The target is a collagen-like protein from Gracilibacillus.

Target sequence: MKKSQPYLSLPTISTPTMKHMKLPKNVEILTFVTTSDGEKREYDAEDHHLSESIELFDVEEVSYMLLFVNGMLQPSTHYTVAQGKLVFLTDDVPEKNVPIILQMVKVR

Starting minibinder sequence: GPEELDLPEVKQRVFINRKGKPPIEVTITYKASPEDPPDARRAIAAVLAELEAQGDEEALEVIRAALQ

Here is the predicted structure of the unmutated complex.
């Protein structure tokens, strides 16, 4: 039985090659979805109404990250994730109302 | 198929920020090779299904636009 799911328009990049002889037992993926307000450079998963935050993975525990802005995969030099926040490093910020999708993949 | 029996378990947590509303959280678990890209289609499909169940047409519009 072959995989028959159609690909979506999201860009695909090469995943890191596993360097060990055994397959990892667990993969954890955190996908954070938000929209740009056209002004913010920093994004977190906080619920300001409840004063609670959703912690993104600690970058040191992440195997790799994918950031999509308006469906376009971003080079890793355009952003950073630190202290639970996604931070854009480019001169401009994403345009208002465009979607931002960050996937953080932790392979154990 | 038989290859699915050897695959590691993947747990994916999806968080969607919405302006002025609590984030939507969806968790899915499935079997997939870590050498494949994370199955973004499954994660997005789960998010769309949850948003449809909640009747949140505003959030659906945002996510669908991102996929175009």

All structures and binding outcomes here are computed, and none has been tested by experiment.

Once E35Y is made in the first trial, the binder is predicted to grip the target more loosely than the starting design, which is the current lead. E35 sits in a binder loop without lasting contact with the target, and the tyrosine variant cannot be placed reliably. The contacts do not explain the loss.

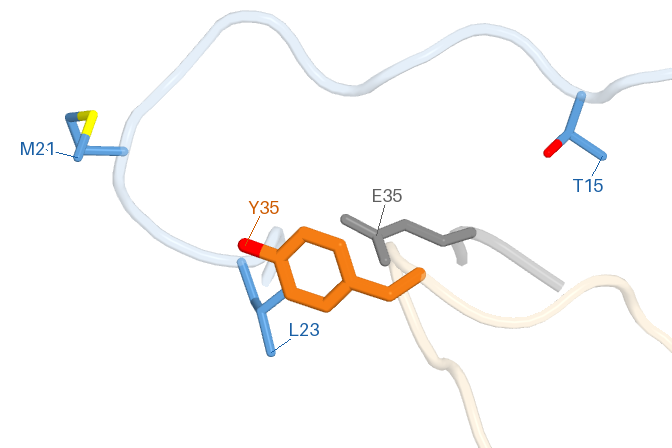
E35Y is overlaid on the earlier pose near target T15, M21 and L23, with the old side chain gray, the new one orange and target residues blue, as in all close-ups. These views use one predicted model apiece and draw its polar contacts as dashes; the discussion ignores those that don't recur across predictions.

After A40L, the predicted affinity is about the same. In the binder's first helix, A40 only grazes target Q103, whereas leucine rests against both F68 and Q103. The pose shifts, however, and binder P38 loses target I29, so gain and loss may cancel. The current lead stays.

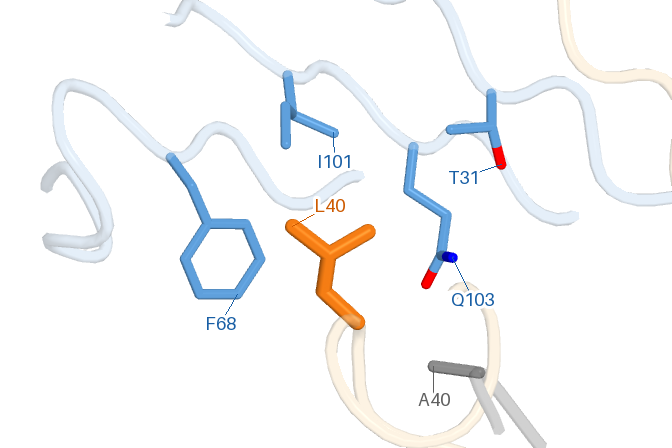
A40L is shown with target T31, F68, I101 and Q103, the old binder overlaid on the new pose.

When introduced into this binder, D36L impairs predicted binding. Loop residue D36 has no persistent partner on the target, and the variant has no dependable pose. Leucine may suit an exposed loop less well than an acidic residue, though the contacts offer no evidence.

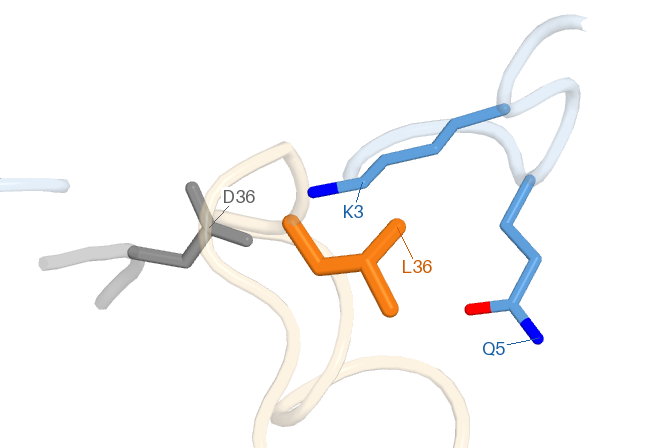
D36L is overlaid on the earlier pose near target K3 and Q5.

With E9P, modeled binding deteriorates versus the current lead. E9 belongs to the binder's first strand, which pairs with a target strand, and its backbone hydrogen-bonds to that of target V27. The variant finds no convincing pose, plausibly because proline lacks an amide hydrogen and fits poorly into paired strands.

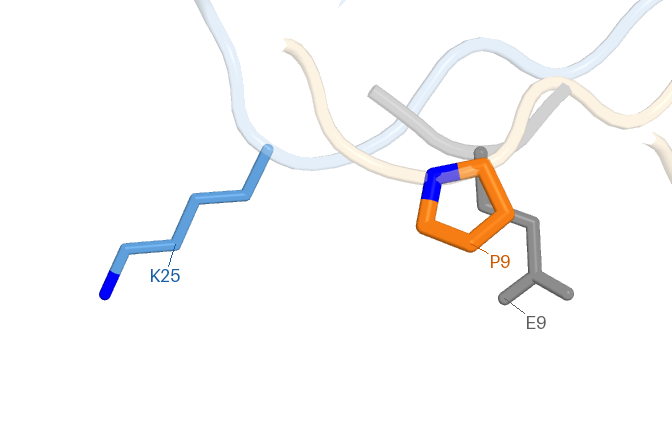
E9P is overlaid on the earlier pose near target K25.

Once P34G is made, the binder is expected to hold the target more loosely. P34 lies in a binder loop with no sustained target contact, and the glycine variant's placement is uncertain. Replacing the most constrained residue with the most flexible may loosen a useful loop shape.

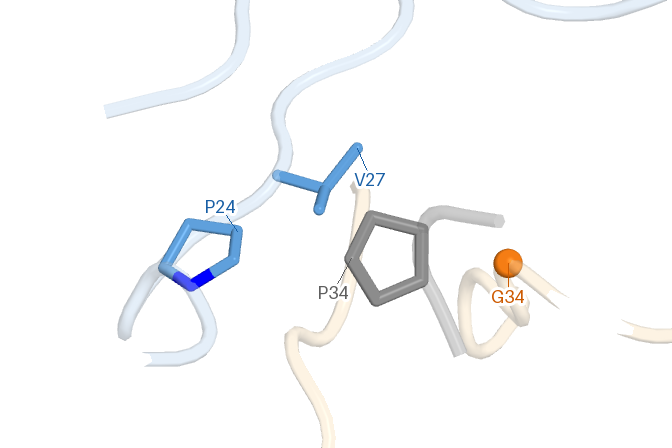
P34G is overlaid on the earlier pose near target P24 and V27.

After E9D, the computed affinity is lower. The binder's backbone bond from E9 to target V27 again gives way to an unreliable pose. Aspartate keeps the charge but is less suited to strands than glutamate, suggesting that backbone shape matters here.

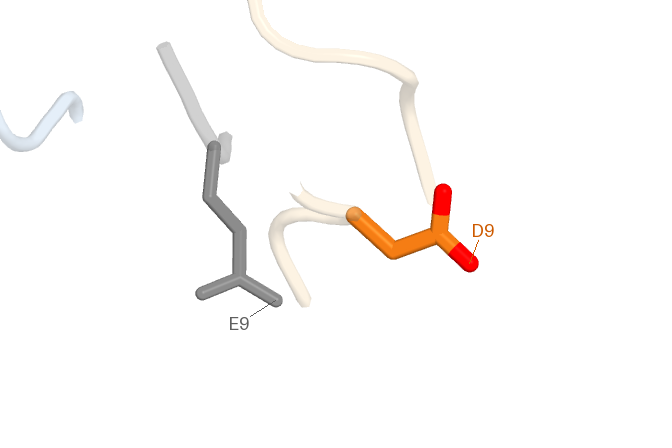
E9D is overlaid on the earlier pose, with no target residue near enough to draw.

Introduced together, N17L+E35Y+A40L improve predicted binding, and the variant becomes the current lead. At the end of the binder's first strand, N17 lies against target F32 and T34. Leucine lies against F32 and H48, keeps the backbone pairing with V33 and adds a backbone hydrogen bond to T34. Binder Y35 still has no regular partner, while L40 meets the nonpolar target I101 where alanine brushed Q103. The pose shifts, letting binder Q12 hydrogen-bond to target Q103 and binder F15 reach target F32.

Better nonpolar packing is a plausible cause. Neither E35Y nor A40L helps alone, but N17L is not tested separately, so the credit belongs to the combination.

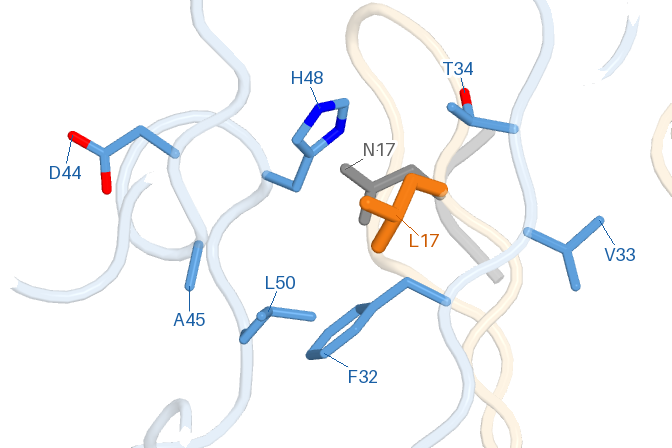
N17L is shown with target F32, V33, T34, H48 and L50.

With A65K, predicted binding holds roughly steady, and the current lead is kept. A65, in the binder's second helix, just brushes target P99, and lysine makes no lasting contact. That marginal touch appears to contribute little.

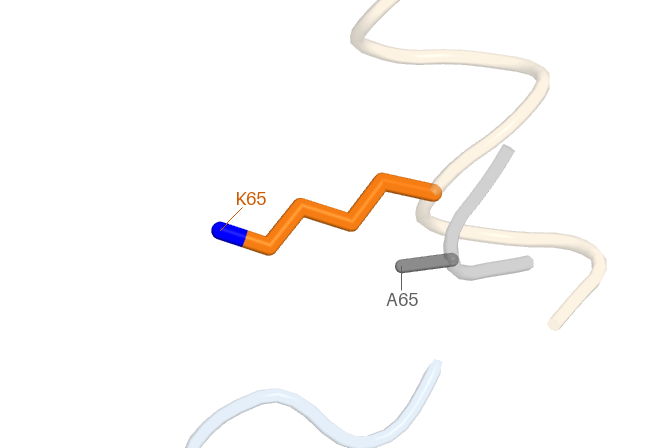
A65K is shown with no target residue near enough to draw.

Once E9P is made again, now in the three-substitution lead, the modeled grip is looser. As before, a binder that pairs its backbone with target V27 turns into one without a trustworthy pose. The same result in two backgrounds supports the idea that proline disturbs this strand.

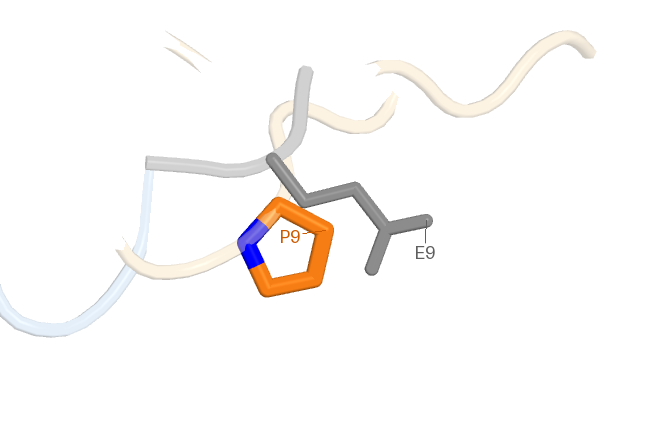
E9P is shown with no target residue near enough to draw.

After P8V, the predicted affinity is much higher, and the substitution joins the current lead. At the start of the binder's first strand, P8 contacts target P24, K25, N26 and V27, while valine retains only K25 and N26. The gains lie elsewhere: binder R13 forms a salt bridge with target E28, binder Y35 settles against target P24, and binder V62 meets target V33, although binder L17 leaves target F32. Valine favors an extended backbone and restores an amide hydrogen, so it may help the whole strand seat better.

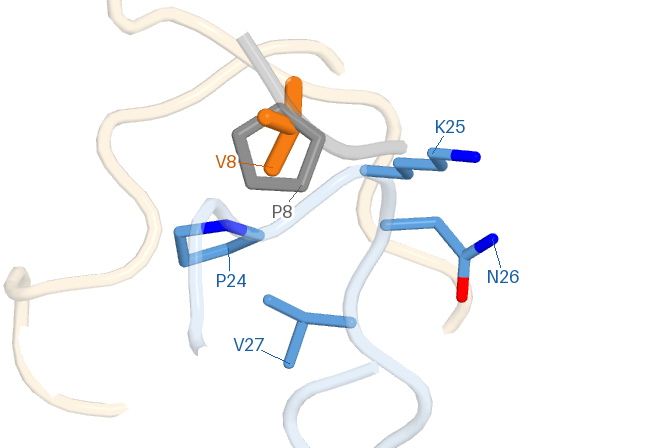
P8V is shown with target P24, K25, N26 and V27.

When introduced into this binder, P34F severely impairs predicted binding. Binder P34 now rests on target P24, and phenylalanine does too. However, binder V8 loses target N26, binder Y35 loses target P24, and the salt bridge from binder R13 to target E28 breaks. Since both glycine and phenylalanine do worse here, proline's compact, rigid ring probably holds the loop in a favorable shape.

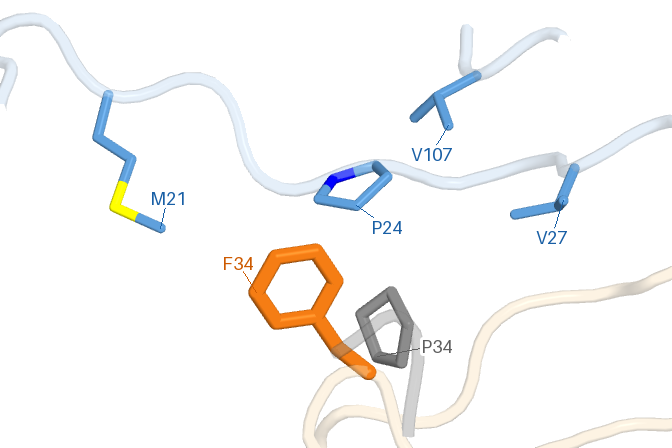
P34F is shown with target M21, P24, V27 and V107.

With I16V, computed binding is essentially level with the current lead, which stays. Both branched side chains suit the binder's first strand, and both only skim target V33. Binder P22 gains contact with target H49, to no evident benefit.

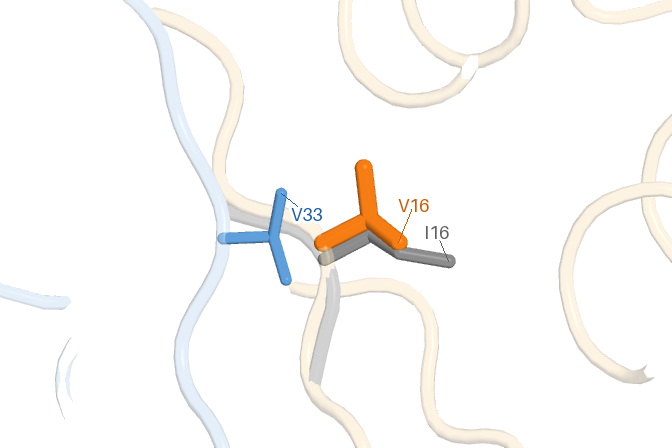
I16V is shown with target V33.

Once R13K is made, the binder is predicted to grip more loosely. Lysine preserves this strand position's backbone bonds to target I29 and T31 and its contact with L30, but not the salt bridge to E28. Binder F15 gains target L50, while binder V62 loses target V33 and T34. The shorter lysine may reach E28 less readily, but the trial cannot separate that loss from the change at V62.

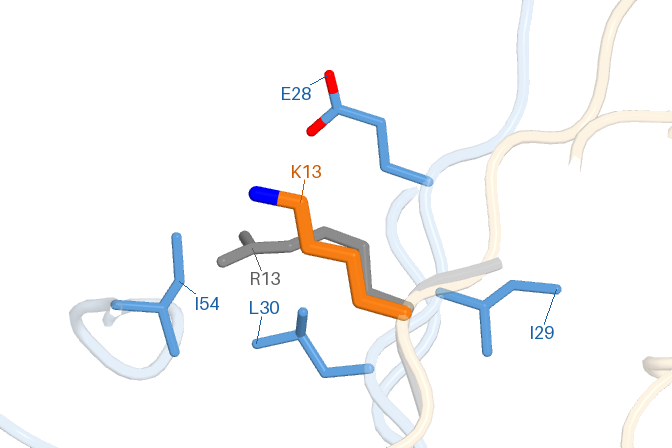
R13K is shown with target E28, I29, L30 and I54.

After R13M+F15H+L17F, the expected affinity is much lower. All three positions in the binder's first strand keep their backbone bonds. M13 gives up the salt bridge to target E28 and trades L30 for F57. H15 retains target L30 and F32 but loses L56, and F17 adds contact with target F32 and H48. Elsewhere, binder P38 gains target Y64 and binder A66 gains target P99, while binder V62 again loses target V33 and T34. A polar histidine may be a poor match for the nonpolar patch that F15 covers, though no substitution can be blamed individually.

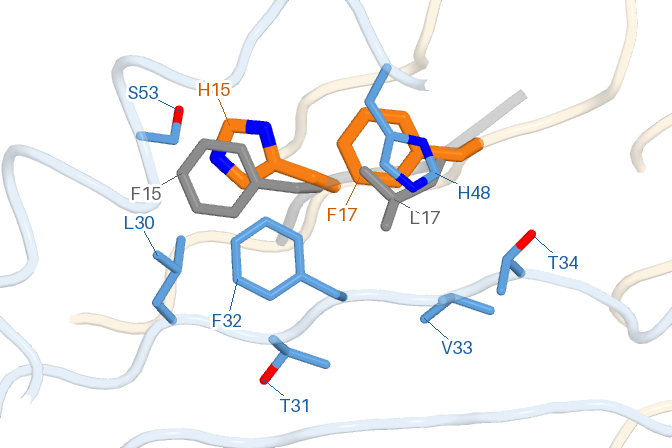
F15H+L17F are shown with target L30, T31, F32, V33, T34 and H48.

When introduced into this binder, Y30W greatly weakens predicted binding. Y30, in the binder's second strand, only grazes target I29, and tryptophan makes no consistent contact. Binder L17 regains target F32, but binder V62 comes away from target V33 and T34. The larger ring may disturb the binder's own packing and thereby move its second helix.

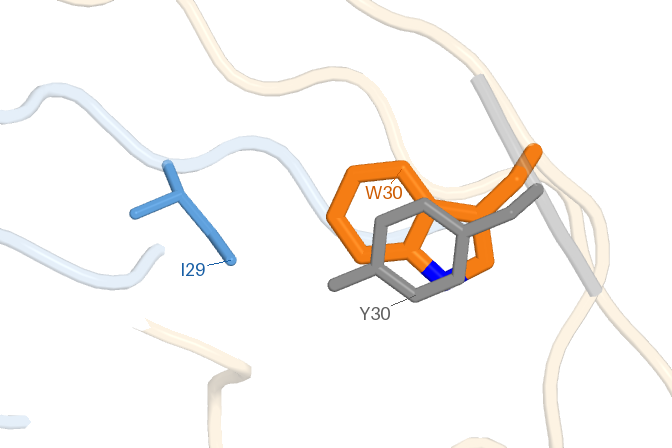
Y30W is shown with target I29.

With E9H+K11D+P38D, modeled binding deteriorates sharply. In the binder's first strand, H9 keeps the backbone bond to target V27 and adds one to K25, and D11 keeps those to V27 and I29. In the loop, P38 nestles among target I29, L66, Q103 and V105, whereas aspartate engages none of them. The pose shifts, binder V8 trades target N26 for V27, and the links from binder Q12 to target Q103 and binder R13 to target E28 disappear. A charge is probably unwelcome on the largely nonpolar surface under P38, but the strand substitutions may share the responsibility.

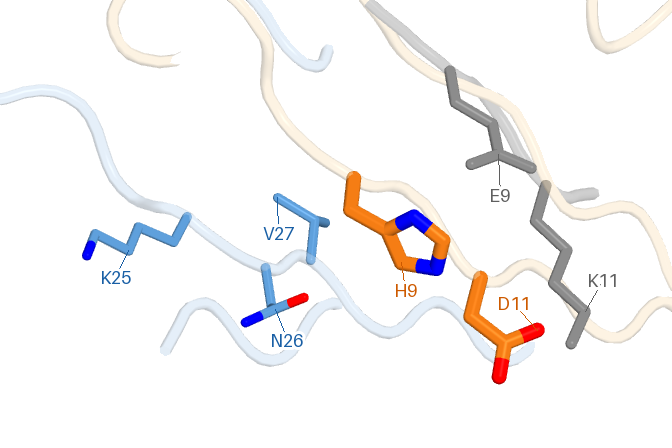
E9H+K11D are shown with target K25, N26 and V27.

Once I44L is made, the binder is predicted to grip more tightly, and this variant becomes the current lead. I44, in the binder's first helix, has no stable target contact, while leucine lightly touches target V33 and I101. Nearby binder L40 also gains target Q103. Leucine's different branching and greater preference for helices may help this helix settle against the target.

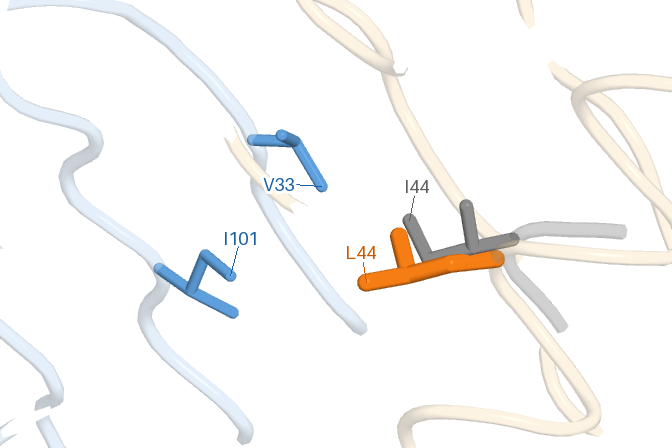
I44L is shown with target V33 and I101.

After V10A+R13Q+D36E, the predicted affinity is about the same, so the current lead stays. Binder V10 lies against target V27 and I29, while alanine merely brushes V27. Binder Q13 loses the salt bridge to target E28, keeps its backbone bonds to I29 and T31, and contacts L30. Binder E36 skims target Y64 just as D36 does. Binder R18 also loses its backbone bond to target H48, and binder P38 and L40 lose target L66 and Q103, respectively. The contacts do not explain why these losses cost so little, but the salt bridge is evidently dispensable in this combination.

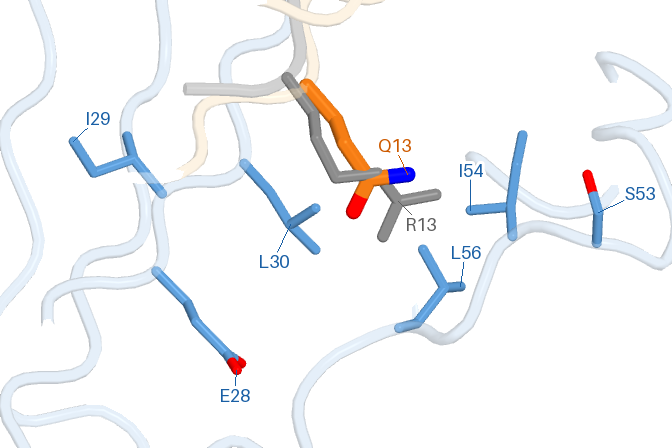
R13Q is shown with target E28, I29, L30, I54 and L56.

The best design overall carries P8V+N17L+E35Y+A40L+I44L. It has a confidently modeled interface and is predicted to bind far better than the starting design.

Final sequence: GPEELDLVEVKQRVFILRKGKPPIEVTITYKASPYDPPDLRRALAAVLAELEAQGDEEALEVIRAALQ

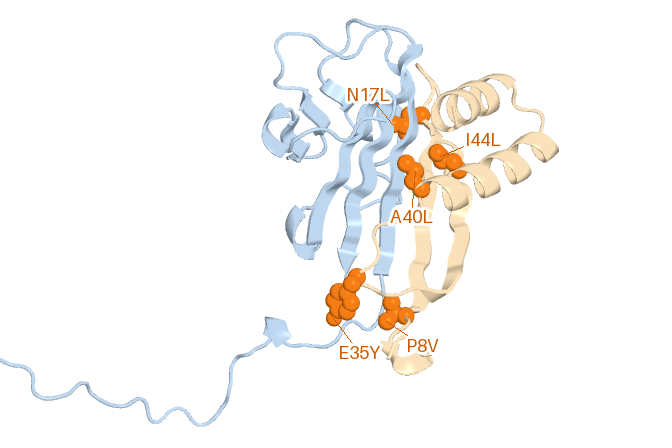
The final complex is shown with the target pale blue, the binder pale orange and the side chains that differ from the start as orange spheres.

The predictions favor a binder whose strand pairs with target V27 to V33 through the backbones of binder positions 9, 11, 13, 15 and 17. That strand does best beginning with valine at 8, and it fares poorly with proline or aspartate at 9. Pairing alone is not enough, since several weaker variants keep it. The best model also places binder F15 over target L30, F32 and L56, and binder L17 beside target H48. At binder position 13, arginine can reach target E28 and outperforms lysine, although glutamine is tolerated in combination.

Beside the strand, the predictions favor nonpolar side chains of moderate size. Binder P38 covers target I29, Y64, L66, Q103 and V105, and binder leucines at 40 and 44 face the region around target I101. Binder V62 and I63 meet target V33, and V62 loses that contact in several weaker variants. Binder P34, against target P24, and Y30 are best retained, while positions 16 and 65 accept the changes tried. The models argue against glycine or phenylalanine at binder position 34, tryptophan at 30 and leucine at 36 and, less certainly because they are tested only in groups, against polar or charged replacements for F15 and P38.